# Side-chain replacements in a minibinder against 4-carboxymuconolactone decarboxylase

This site on 4-carboxymuconolactone decarboxylase from Bacillota poses a problem of mixed chemistry. Its largely helical surface is rich in acidic side chains, with a tryptophan and a leucine among them. A binder has to cover these nonpolar groups while leaving the nearby carboxylates either water or a polar partner.

Target sequence: MTNERYERGWEKLLEVDGDGGQRVMDSLSDIAPDLGKYIIEFTFGDIYSRDGLDLRQRELIAIASLTTQGGCEAQLNVHINAGLNVGLTAGEIVEALIQCAPYTGFPRVLNAVFEAKRIFKERHLI

Starting minibinder, 64 residues: SYENLSPEEKLADFRAYQRALRVIARYLRQGNISAAIKLSEIRIKRTKNPANVEVFRQILAALQ

Backbone model:
């Protein structure tokens, strides 16, 4: 039996990304299974489960943060897909990326826009 | 037991039940039966109101 943070986190991640919790655990199970557990408990059980922001707002912030950090395209792929799952439109995601440009510059924003484009094509949104 | 929960706890339990039904319905409309099953299983464990647990049991049975 797992703790409440884990169960809450798993439920939240399932809401955000469908089978995301299972994919995270599977992808880490042979090398760092505890890292997968920490992601579920802390990110989703603690942070995503706080009051004050809804999931659309949280995904916009995650997308902006990963875009600005740069070099996080795999995680950005996850969170653009999660944003679509929780009701962000492709247009809203593009606007969030454009909003980053004054603060992080065109190279990081362009990298994020092309990752978003790939996802939108896979989902037939463009 | 559910009868001993505070009014605040009962309300929270009901709101979690309503939210979960909306998310399950979303996954079913998207064709994601696996996520709908998994969420139903979690809700059977976490829902306090026995009548609402039964709703999730019936959903799970219909999907398997």
């Amino acid at each position: 039996m797992t703790n409440e943070r884990y169960e809450r986190g798993w439920e939240k991640l399932l809401e955000v990304d469908g089978d995301g919790g299972q994919r995270v655990m599977d992808s880490l199970s042979d090398i760092a299974p505890d890292l997968g557990k920490y992601i579920i408990e802390f990110t989703f059980g603690d942070i995503y489960s706080r009051d004050g922001l809804d999931l659309r707002q949280r995904e916009l912030i995650a997308i902006a943060s990963l875009t600005t950090q740069g070099g996080c395209e795999a995680q950005l792929n996850v969170h653009i897909n999660a944003g679509l799952n929780v009701g962000l439109t492709a247009g809203e995601i593009v606007e969030a990326l454009i909003q980053c440009a004054p603060y992080t510059g065109f190279p990081r924003v362009l990298n994020a826009v092309f990752e978003a484009k790939r996802i939108f094509k896979e989902r037939h949104l463009i | 037991s559910y009868e001993n929960l505070s009014p605040e706890e009962k309300l929270a339990d009901f709101r979690a039940y309503q939210r979960a039904l909306r998310v399950i319905a979303r996954y079913l409309r998207q064709g994601n039966i696996s996520a709908a099953i998994k969420l139903s299983e979690i809700r059977i464990k976490r829902t306090k109101n026995p009548a609402n647990v039964e709703v999730f049991r019936q959903i799970l049975a219909a999907l398997q």

All structures and effects on binding described here come from computation, not experiment.

## Arg46 to Ala

Arg46, on the binder's second helix, forms salt bridges with target Glu4 and Glu11 and lies against target Arg8. Cutting it back to alanine is predicted to be damaging. The variant has no reliable bound model, probably because a methyl group cannot replace either charge pair.

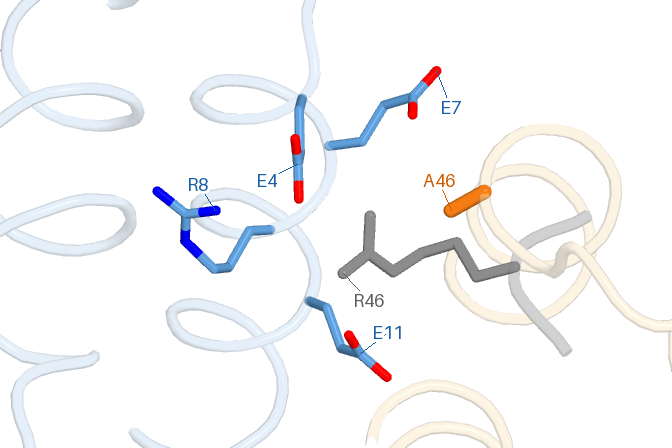
Arg46 to Ala, with the old side chain gray, the new one orange, and target Glu4, Glu7, Arg8 and Glu11 blue. Dashes in these pictures mark polar contacts in a single prediction; some don't hold up in repeat predictions, and the text doesn't count them.

## Arg19 to Met and Ala35 to Arg

On the binder's first helix, Arg19 pairs with target Glu15 but sits near the like charge of target Lys12. Ala35, on the second, rests on target Gly18. Together the replacements are predicted to be damaging, and the binder's placement becomes uncertain. The lost charge pair or crowding at position 35 could be responsible.

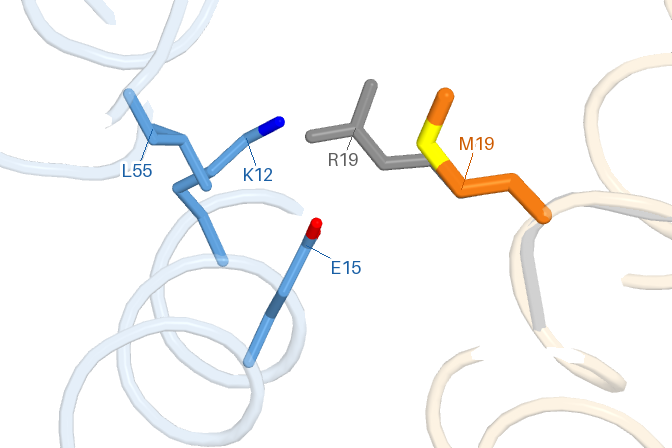
Arg19 to Met, overlaid on the parent's pose, near target Lys12, Glu15 and Leu55.

## Asn32 to Ser

Asn32, in the binder's loop, only grazes target Gly18 and Asp19. Serine is predicted to be tolerated, with no clear change, and is not carried forward. It hydrogen-bonds to target Asp19, and binder Lys38 gains contact with target Trp10. The new bond may do little more than replace one to water.

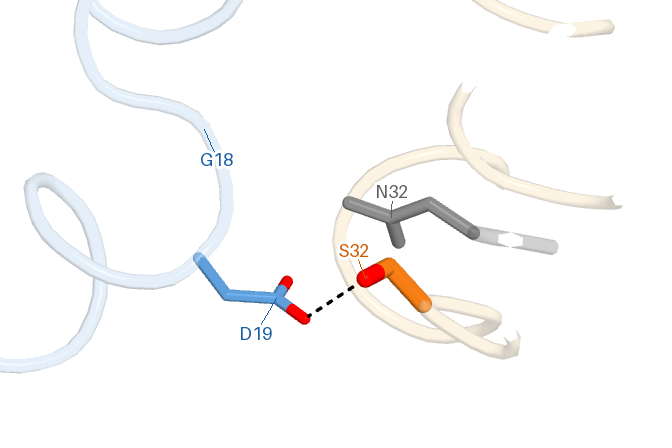
Asn32 to Ser beside target Gly18 and Asp19.

## Leu39 to His and Arg46 to Lys

Binder Leu39 lies against target Glu11 and Leu14, while Arg46, further along the same helix, bridges target Glu4 and Glu11. The predicted effect is damaging, with no dependable complex to inspect. Histidine may be too polar for its spot, or lysine may be unable to span two carboxylates despite keeping the charge.

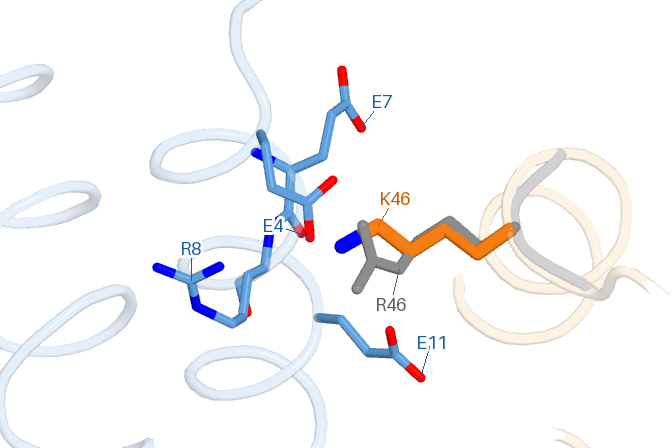
Arg46 to Lys, overlaid on the parent's pose, with target Glu4, Glu7, Arg8 and Glu11.

## Asn32 to Lys and Arg46 to Trp

This variant alters the binder's lightly engaged loop asparagine and its doubly salt-bridged arginine. It is predicted to be damaging, so the starting design remains the parent sequence. No trustworthy binding geometry emerges. Tryptophan's lack of charge is a plausible cause, though the lysine may contribute.

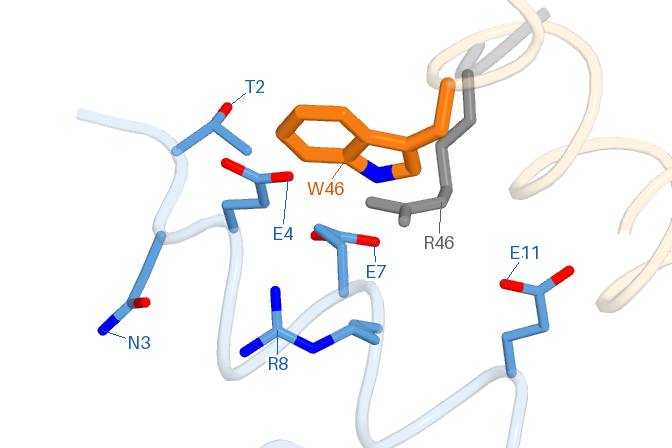
Arg46 to Trp among target residues including Glu4, Glu7, Arg8 and Glu11.

## Ala35 to Ser and Lys45 to Arg

On the binder's second helix, Ala35 rests on target Gly18, and Lys45 scarcely reaches target Glu7. The pair is predicted to be advantageous, and both replacements enter the parent sequence.

Arg45 forms a salt bridge with target Glu7, while Ser35 brushes target Leu14, Asp19 and Gln22. Binder Lys38 gains contact with target Trp10, and binder Tyr27 loses a hydrogen bond to the backbone of target Glu15. Arginine's longer reach may explain the gain, but neither replacement is tested alone.

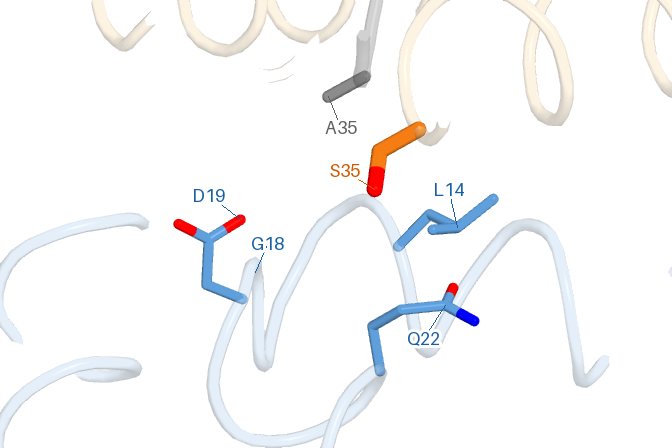
Ala35 to Ser with target Leu14, Gly18, Asp19 and Gln22.

## Lys38 to Met

Binder Lys38, also on the second helix, lies across target Trp10 and Leu14. Methionine here is predicted to be advantageous and is carried forward. It covers the same two residues, probably benefiting from a similar shape without a charge beside nonpolar groups.

Elsewhere, binder Arg26 and Tyr27 gain hydrogen bonds to the backbone of target Asp17, and Tyr27 adds one to target Gln22. Binder Leu39 loses contact with target Glu11.

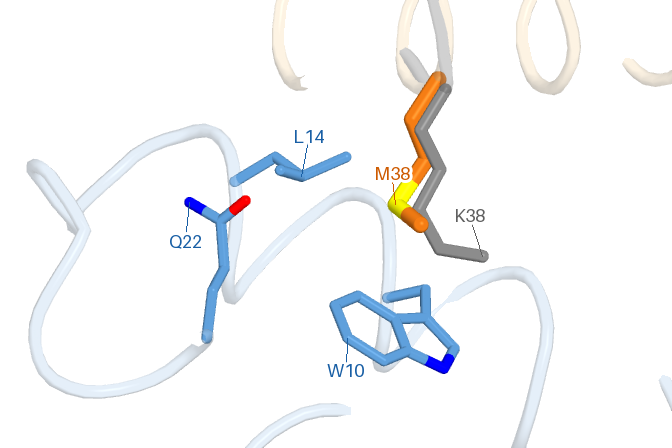
Lys38 to Met with target Trp10, Leu14 and Gln22.

## Tyr27 to Leu and Asn32 to Gln

Tyr27, on the binder's first helix, covers target Leu14, Asp17 and Gly18, and hydrogen-bonds to the target's backbone and Gln22. Binder Asn32 now bonds to the backbone of target Gly18. Replacing both is predicted to be advantageous, and this variant becomes the parent sequence.

Leu27 makes only glancing contact, but Gln32 lies against target Asp19 and bonds to its backbone. Binder Ser34 and Ser35 gain hydrogen bonds to target Gln22 and the Gly18 backbone, respectively. Against this, binder Arg26 loses two backbone bonds, and binder Arg19 again approaches target Lys12. The loop region may seat better, though the credit cannot be divided between the replacements.

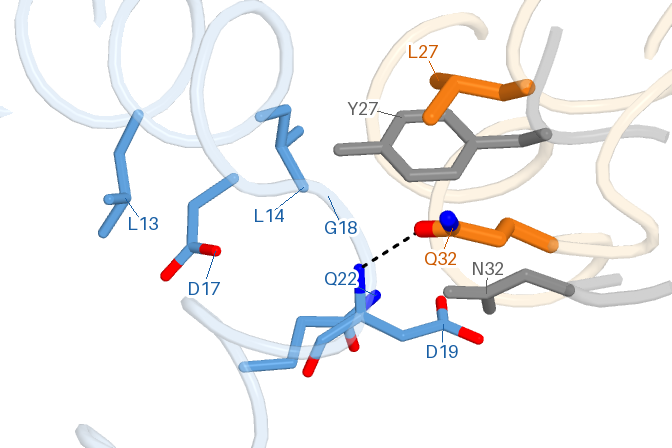
Tyr27 to Leu and Asn32 to Gln near target Leu14, Asp17, Gly18, Asp19 and Gln22.

## Arg19 to Met and Ile42 to Ser

Binder Arg19 pairs with target Glu15, and Ile42, on the second helix, sits against target Trp10 and Glu11. This combination is predicted to be severely damaging and yields no credible bound arrangement. Serine probably leaves the tryptophan poorly covered, compounding the loss of a salt bridge.

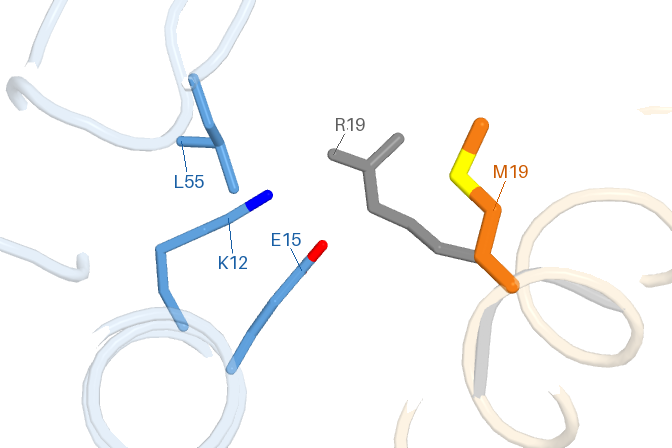
Arg19 to Met, superimposed on the parent's pose, with target Lys12, Glu15 and Leu55.

## Ala20 to Leu and Ser35 to Glu

Ala20, on the binder's first helix, just reaches target Glu11. Binder Ser35 now hydrogen-bonds with target Gly18, Asp19 and Gln22. A strongly damaging effect is predicted.

Leu20 gains contact with target Glu11 and Glu15, but Glu35 lies against target Leu14 and Asp19 without serine's hydrogen bonds. Binder Ser34 and Met38 also lose their contacts with target Gln22. A larger, acidic side chain beside an aspartate is the likelier culprit.

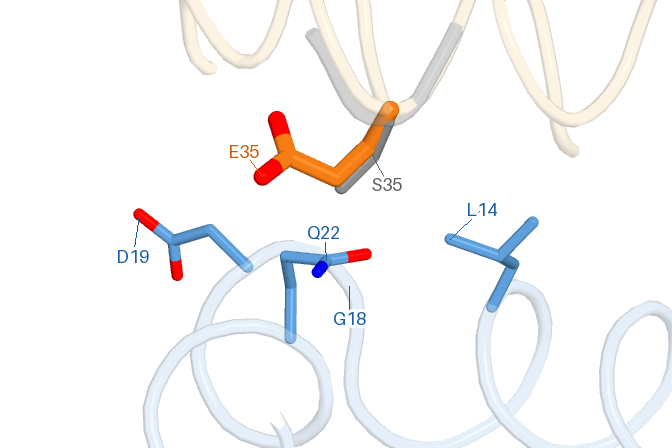
Ser35 to Glu with target Leu14, Gly18, Asp19 and Gln22.

## Ala12 to Glu and Arg15 to Glu

Neither of these residues on the binder's first helix contacts the target consistently. The replacements are predicted to be tolerated, making little difference, and the parent sequence stands. Both glutamates stay clear of the interface, which probably explains why the acidic target accepts them.

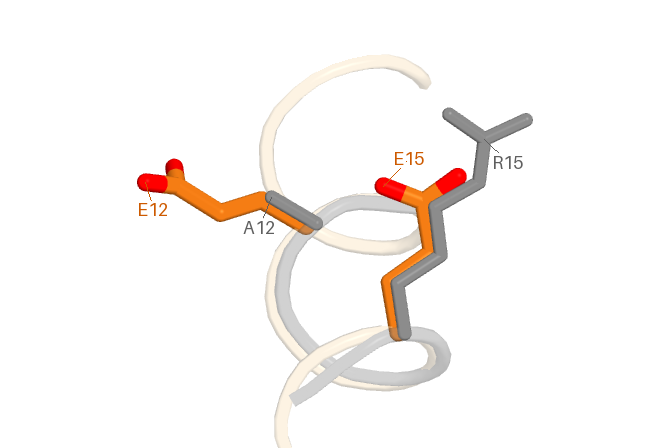
Ala12 to Glu and Arg15 to Glu, with no target residue close enough to draw.

## Leu27 to Val

Binder Leu27 lightly touches target Leu14 and Gly18. Shortening it to valine is predicted to be damaging. Val27 grazes only target Leu14, and binder Arg46 loses contact with target Glu7. These small differences explain little, although valine's lower preference for helices may matter.

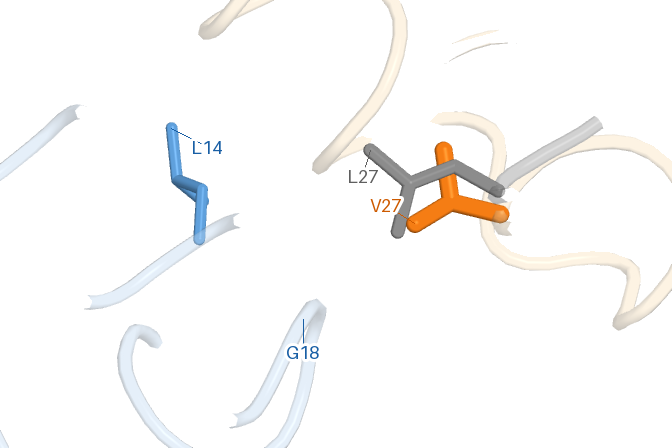
Leu27 to Val beside target Leu14 and Gly18.

## Gln32 to Tyr and Arg46 to Met

Binder Gln32 engages target Asp19, while binder Arg46 bridges target Glu4 and Glu11 and touches target Glu7 and Arg8. The variant is predicted to be highly damaging.

Tyr32 spreads over target Gly18, Asp19 and Asn85 and hydrogen-bonds to target Asn85 and Arg123. Met46 retains only the contact with target Glu7, and binder Arg43 stops packing against target Glu11. The added loop contacts apparently cannot offset the missing salt bridges.

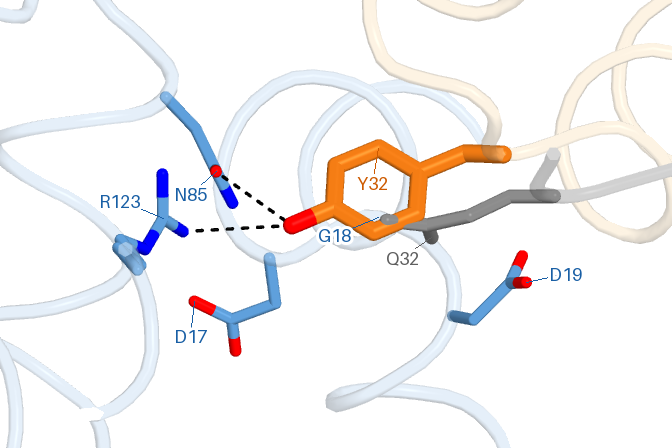
Gln32 to Tyr with target Asp17, Gly18, Asp19, Asn85 and Arg123.

## Gln32 to Gly and Arg46 to Met

The same binder residues change, again involving the loop contact with target Asp19 and the two salt bridges. This pairing is predicted to be damaging. Gly32 hardly meets target Asp19, and Met46 again touches only target Glu7, so lost charge pairing is a likely cause. The setback is smaller than with tyrosine, suggesting that more loop contacts need not mean a better fit.

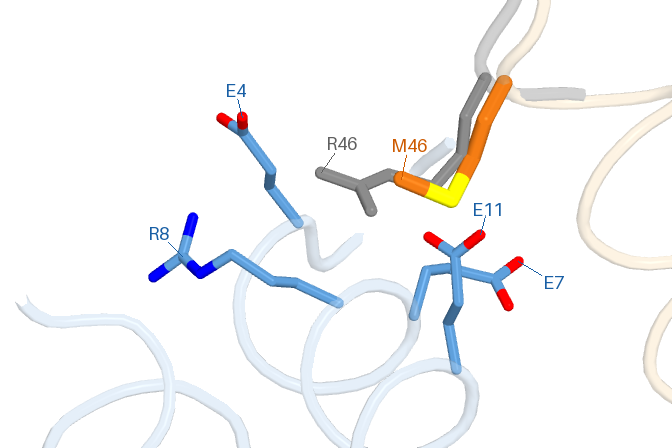
Arg46 to Met with target Glu4, Glu7, Arg8 and Glu11.

## Met38 to Leu

Binder Met38 covers target Trp10, Leu14 and Gln22. Leucine in its place is predicted to be damaging. It touches the same residues, so the contacts do not explain the result. An unbranched, flexible chain may simply fit this surface more closely.

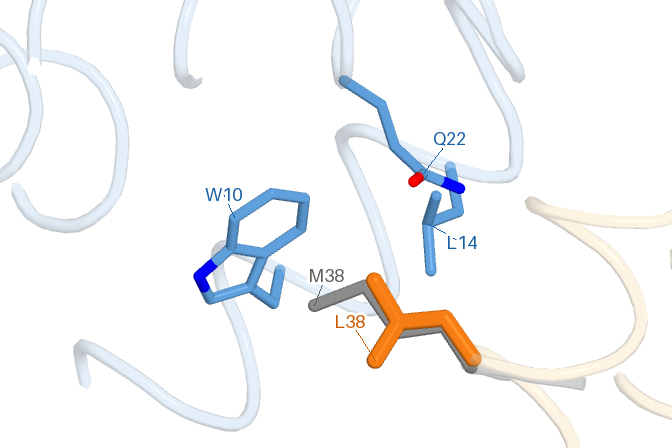
Met38 to Leu with target Trp10, Leu14 and Gln22.

## Arg26 to Lys and Met38 to Ile

Arg26, on the binder's first helix, bonds to the backbones of target Glu15 and Asn85 and leans on the latter. Binder Met38 covers the nonpolar patch. Changing both is predicted to be damaging.

Lys26 keeps the hydrogen bonds but not the packing, Ile38 misses target Trp10, and binder Ser35 loses its bond to target Gly18. Poorer cover of the tryptophan may be part of the cost.

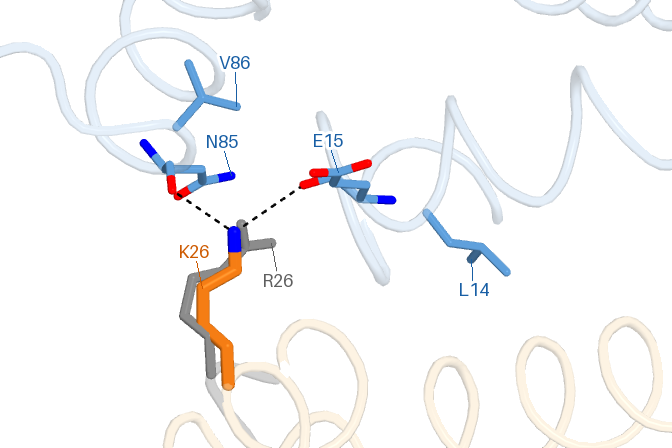
Arg26 to Lys with target Leu14, Glu15, Asn85 and Val86.

## The final design and what the target wants

The best design carries Tyr27 to Leu, Asn32 to Gln, Ala35 to Ser, Lys38 to Met and Lys45 to Arg. Together these are predicted to be highly advantageous over the start, and the interface is modelled with confidence.

Final sequence: SYENLSPEEKLADFRAYQRALRVIARLLRQGQISSAIMLSEIRIRRTKNPANVEVFRQILAALQ

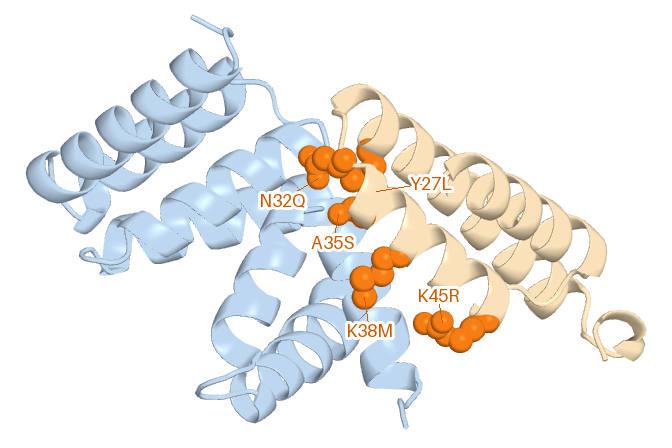
The final complex, with the target pale blue, the binder pale orange and side chains that differ from the start as orange spheres.

The predictions favor arginines facing the target's glutamates: binder position 19 opposite Glu15, 43 opposite Glu11, 45 opposite Glu7, and 46 opposite Glu4 and Glu11. The evidence is strongest at 46, where every variant lacking arginine fares worse.

Over target Trp10 and Leu14, they favor nonpolar cover from binder Met38, supported by Leu39 and Ile42. Around target Gly18, Asp19 and Gln22, they favor neutral hydrogen-bonding groups, here binder Gln32, Ser34 and Ser35.

On the binder, the predictions argue against branched side chains at 38 and valine at 27. Less directly, from paired replacements, they also disfavor large charged residues at 35, a small polar residue at 42 and loss of the charge at 19.